Client: My target is a cupin type-2 domain-containing protein from Chloroflexota: MTTLTQLEWRTMADDHRYLIRDMALGDTTISETVLHPDQSTKGHAHPWPEVYLCNAGEGTLYLDHDGGHPLVAGARYVIPGGVHHRVSTVKGVTFTCVFEGPRR

The starting nanobody is: QVQLVETGGGLVQAGGSLRLSCAASGNLSNLFFMGWFRQAPGKQRELVAAIFSNGVTLYADSVKGRFTISRDNTKGSVYLQMNSLKPEDTAVYYCAALLPATTNTLLAYWGRGTQVTVSS

How does it sit?

Consultant: Numbering each chain sequentially, the binder's CDR3 pairs backbone to backbone with target T3, T5 and L7. CDR1 and CDR2 cover a hydrophobic patch including target L25, V51, L53 and V98, while the framework meets target D27. All structures and outcomes here are computed, not measured.

Client: Binder F32 rests on target L53. Does F32Y weaken or strengthen binding?

Consultant: Neither; predicted binding is steady, so the parent stays. Tyrosine touches target I30 and hydrogen-bonds to T96, perhaps offsetting the lost L53 contact.

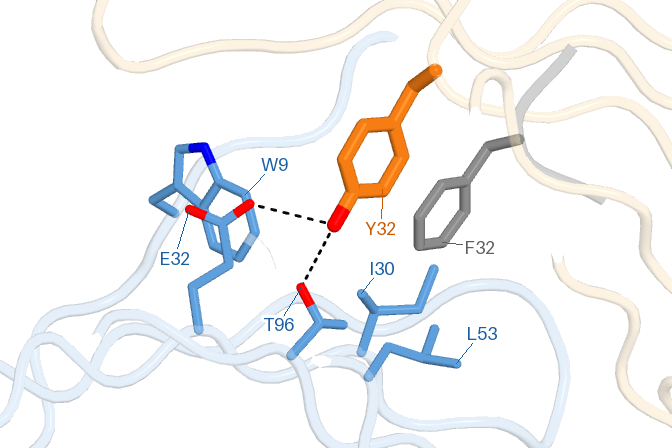
F32Y near target I30, L53 and T96, with the old side chain gray, the new one orange and target residues blue. These views use one predicted model apiece and draw its polar contacts as dashes; the description keeps to bonds found in a majority of the models.

Client: Binder L106 and A108 pair with the backbone of target L7 and T5, and L106 touches M23. Does L106R/A108Y improve affinity?

Consultant: No, predicted affinity is far poorer, and no reliable pose emerges. Charge or bulk may disrupt the pairing, but neither change is isolated.

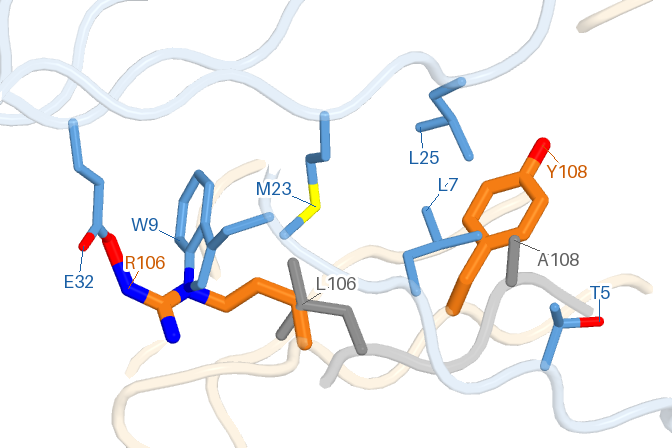
L106R/A108Y with target T5, L7 and M23.

Client: Binder L107 lies against target L4 and Q6, beside A108's backbone bond to T5. How would binding shift with L107I/A108W?

Consultant: It would likely weaken greatly, and the pose is uncertain. Both failed pairs put a large ring at 108, suggesting crowding without proving it.

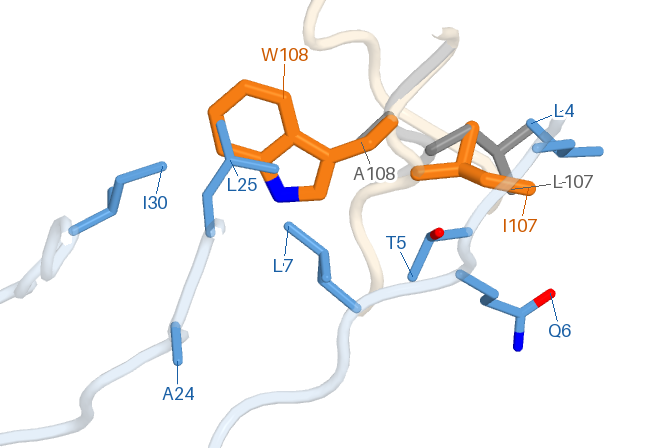
L107I/A108W laid onto the parent's pose, with target L4, T5 and Q6.

Client: Binder L98 contacts target I30. What does L98T do to affinity?

Consultant: It leaves predicted affinity about the same, and isn't kept. Threonine only grazes target L25, but binder F33 now reaches I30, possibly compensating.

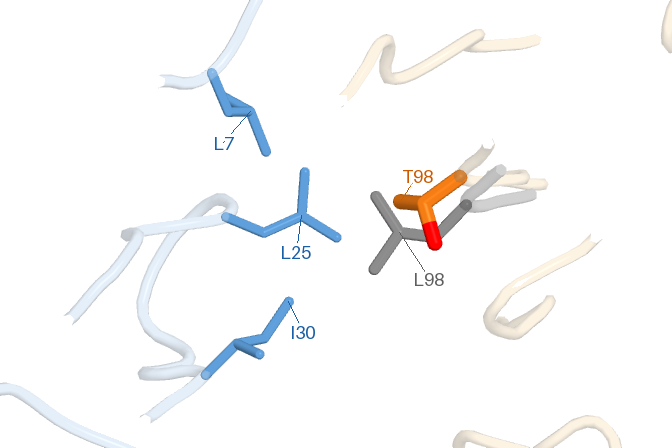
L98T with target L25 and I30.

Client: Binder L107 covers target L4 and Q6, and Y109 covers T2 and L4. Say what L107T/Y109S does to the interaction.

Consultant: It loosens the modelled interaction sharply, leaving no dependable pose. Two small polar residues probably cover target L4 poorly, though either could be responsible.

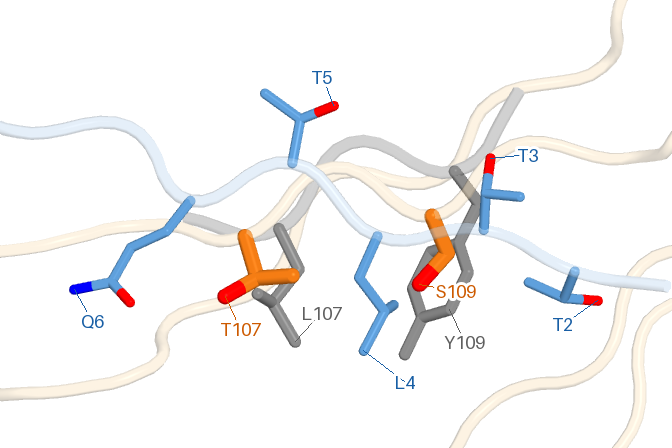
L107T/Y109S with target T2, L4 and Q6.

Client: Binder L106 bonds to target L7's backbone and touches M23. Does L106F weaken or strengthen binding?

Consultant: It strengthens predicted binding, and this design becomes the parent. Phenylalanine keeps both contacts and also nestles against target L7 and W9, plausibly burying more hydrophobic surface.

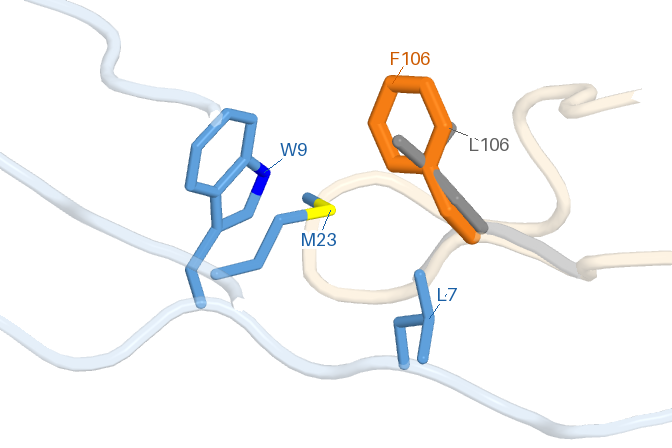
L106F with target L7, W9 and M23.

Client: Binder N54 touches target R76 and shares a backbone hydrogen bond with it. Does N54Q give better affinity than the parent?

Consultant: Yes, better predicted affinity, so it's carried forward. The longer glutamine makes the same contacts, which leaves the gain unexplained.

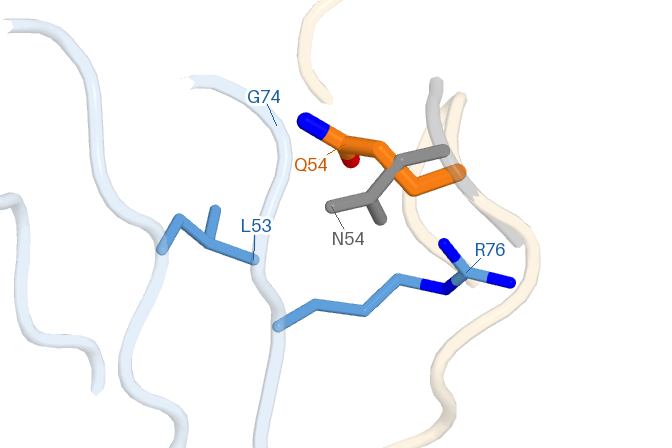
N54Q with target L53, G74 and R76.

Client: Binder L58 sits against target P49, V51 and V98. How would binding shift with L58A?

Consultant: It would probably weaken greatly. Alanine just brushes target V51, and binder F32 loses several contacts. A methyl group seems too small for this site.

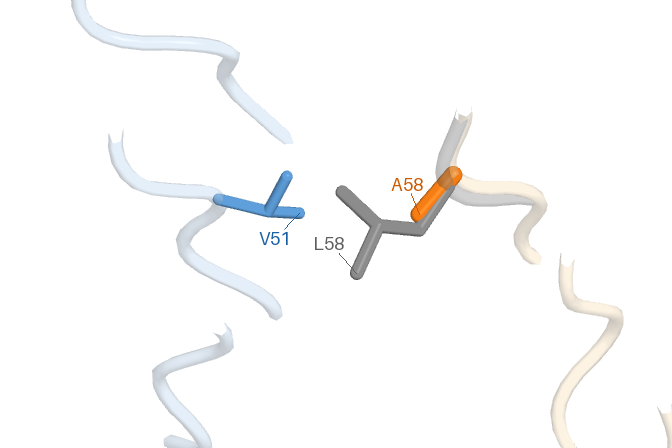
L58A near target V51, with the parent laid onto the new pose.

Client: What does L58K, replacing that same leucine against target P49, V51 and V98, do to affinity?

Consultant: It reduces predicted affinity. Lysine keeps target V51 and forms a salt bridge with E100, which apparently can't repay losing P49 and V98.

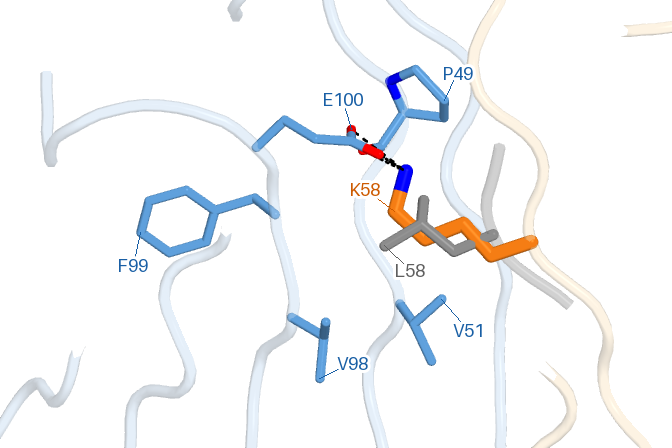
L58K with target P49, V51, V98 and E100.

Client: Binder T105 leans on target Q6. Say what T105G does to the interaction.

Consultant: Nothing notable; the modelled interaction holds, and the parent stays. Glycine only skims target W9 and M23, so the threonine side chain seems dispensable.

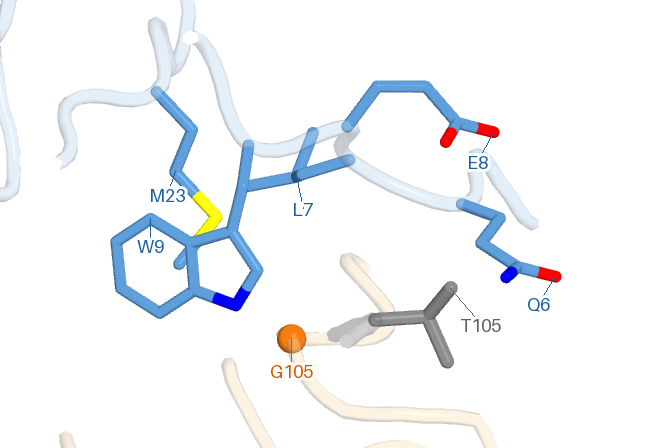
T105G with target Q6, W9 and M23.

Client: Binder F106 touches target L7, W9 and M23. Does F106V weaken or strengthen binding?

Consultant: It weakens predicted binding greatly. Valine keeps the backbone bond and touches target W9 and M23, but L7 packing goes, as do several contacts of binder F32. Its short, beta-branched shape may seat the binder differently.

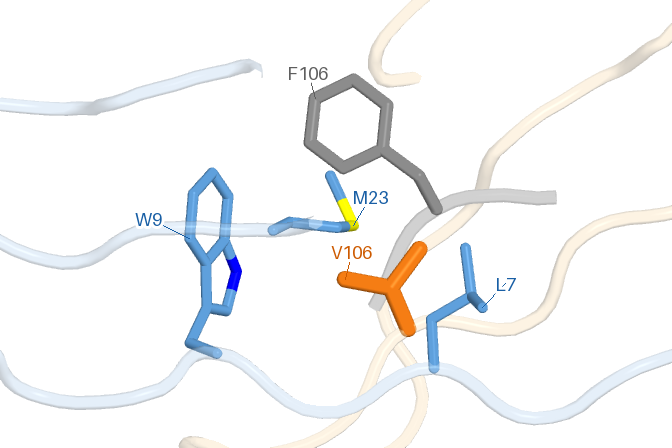
F106V with target L7, W9 and M23.

Client: Back at binder L58, on target P49, V51 and V98, does L58E give better affinity than the parent?

Consultant: No, far poorer predicted affinity. Glutamate retains only target V51. A negative charge probably suits neither this hydrophobic patch nor nearby target E100.

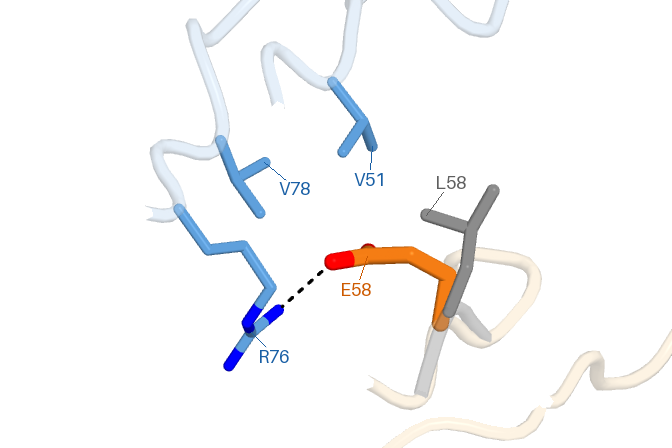
L58E near target V51, R76 and V78, with the parent laid onto the new pose.

Client: Binder F33 touches target L25, while L58 covers P49, V51 and V98. How would binding shift with F33S/L58M?

Consultant: It would likely weaken greatly. Serine finds no stable contact, and methionine trades target P49 for F99. Either loss of packing could matter.

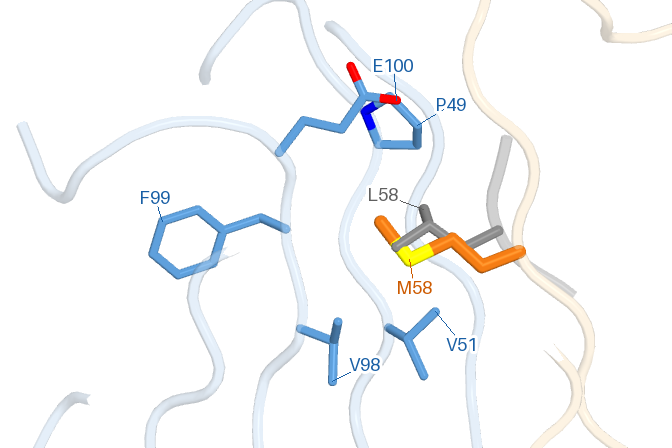
The L58M change with target P49, V51, V98 and F99.

Client: What does L58F do to affinity, given leucine's contacts with target P49, V51 and V98?

Consultant: It reduces predicted affinity sharply. The ring keeps target V51 and V98 but misses P49, and binder F32 loses target T96 and V98. Shape appears to matter alongside hydrophobicity.

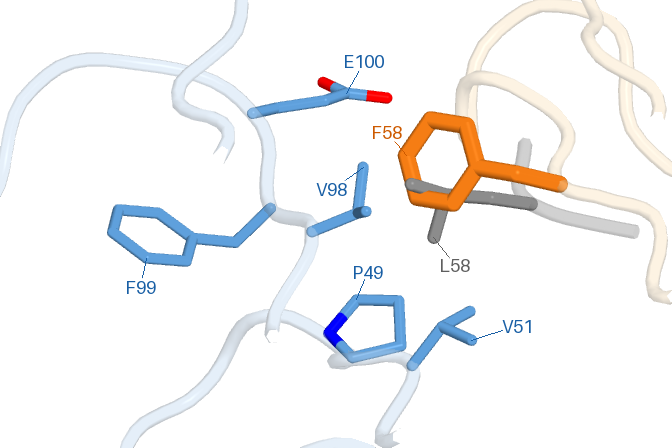
L58F with target P49, V51 and V98.

Client: In the parent, binder N104 hydrogen-bonds to target R21 and pairs with W9's backbone. Say what N104R does to the interaction.

Consultant: Nothing notable; the modelled interaction holds, and the change isn't kept. Arginine loses both bonds and brings like charge near target R21. The contacts don't explain why that's tolerated.

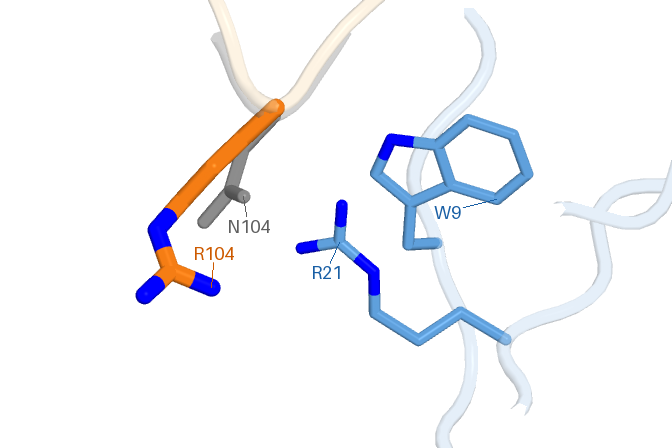
N104R with target W9 and R21.

Client: Binder N104 bonds to target W9 and R21, and F106 touches L7, W9 and M23. Does N104E/F106M weaken or strengthen binding?

Consultant: It strengthens predicted binding, giving a new parent. Glutamate forms a salt bridge with target R21. Methionine keeps the L7 backbone bond but packs only against M23. The charge pairing may help, though neither change is tested alone.

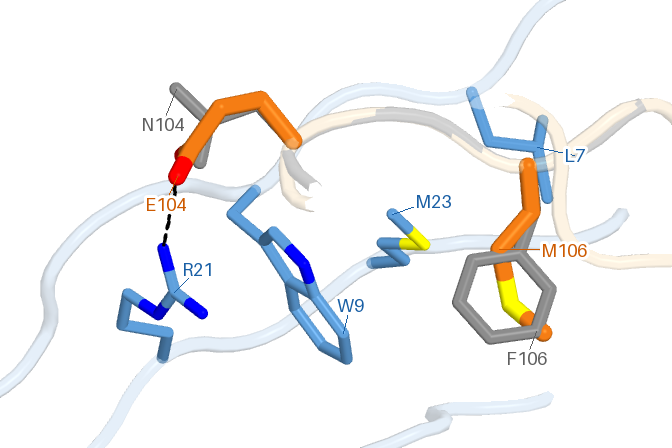
N104E/F106M with target L7, W9, R21 and M23.

Client: Binder F33 rests on target L25. Does F33K give better affinity than the parent?

Consultant: No, far poorer predicted affinity, with no trustworthy pose. Lysine probably puts a charge where the target offers hydrophobic surface.

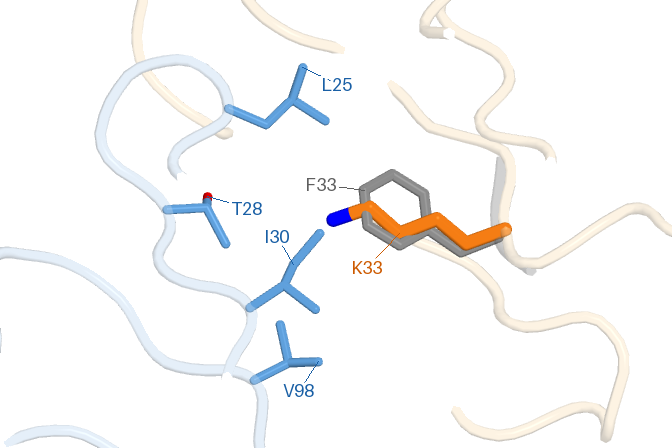
F33K with target L25, T28, I30 and V98.

Client: Which design is best overall?

Consultant: The one carrying N54Q/N104E/L106M, with a confidently modelled interface and far better predicted binding than the start: QVQLVETGGGLVQAGGSLRLSCAASGNLSNLFFMGWFRQAPGKQRELVAAIFSQGVTLYADSVKGRFTISRDNTKGSVYLQMNSLKPEDTAVYYCAALLPATTETMLAYWGRGTQVTVSS

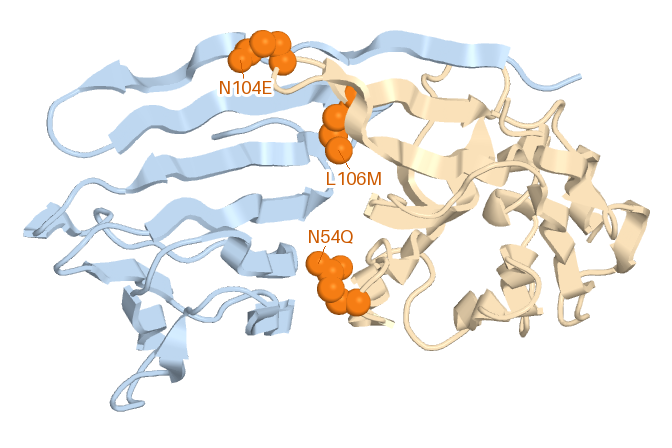
The whole final complex, target pale blue and binder pale orange, with side chains that differ from the start as orange spheres.

Client: So what does this target want from a binder?

Consultant: The predictions favor a CDR3 paired along target T3 to L7, beside well-fitted hydrophobic packing. On the binder, they favor leucine at 58 against target P49, V51 and V98, phenylalanine at 33 on target L25, and a sizeable hydrophobic residue at 106 on target M23. Glutamine suits 54, beside target R76, and glutamate at 104, facing target R21, does well together with M106. Binder positions 32, 98 and 105 tolerate the changes tried.

They disfavor smaller, charged or aromatic replacements at 58, lysine at 33 and valine at 106. Binder L107, A108 and Y109 look best left alone, although that evidence comes only from paired changes with uncertain poses.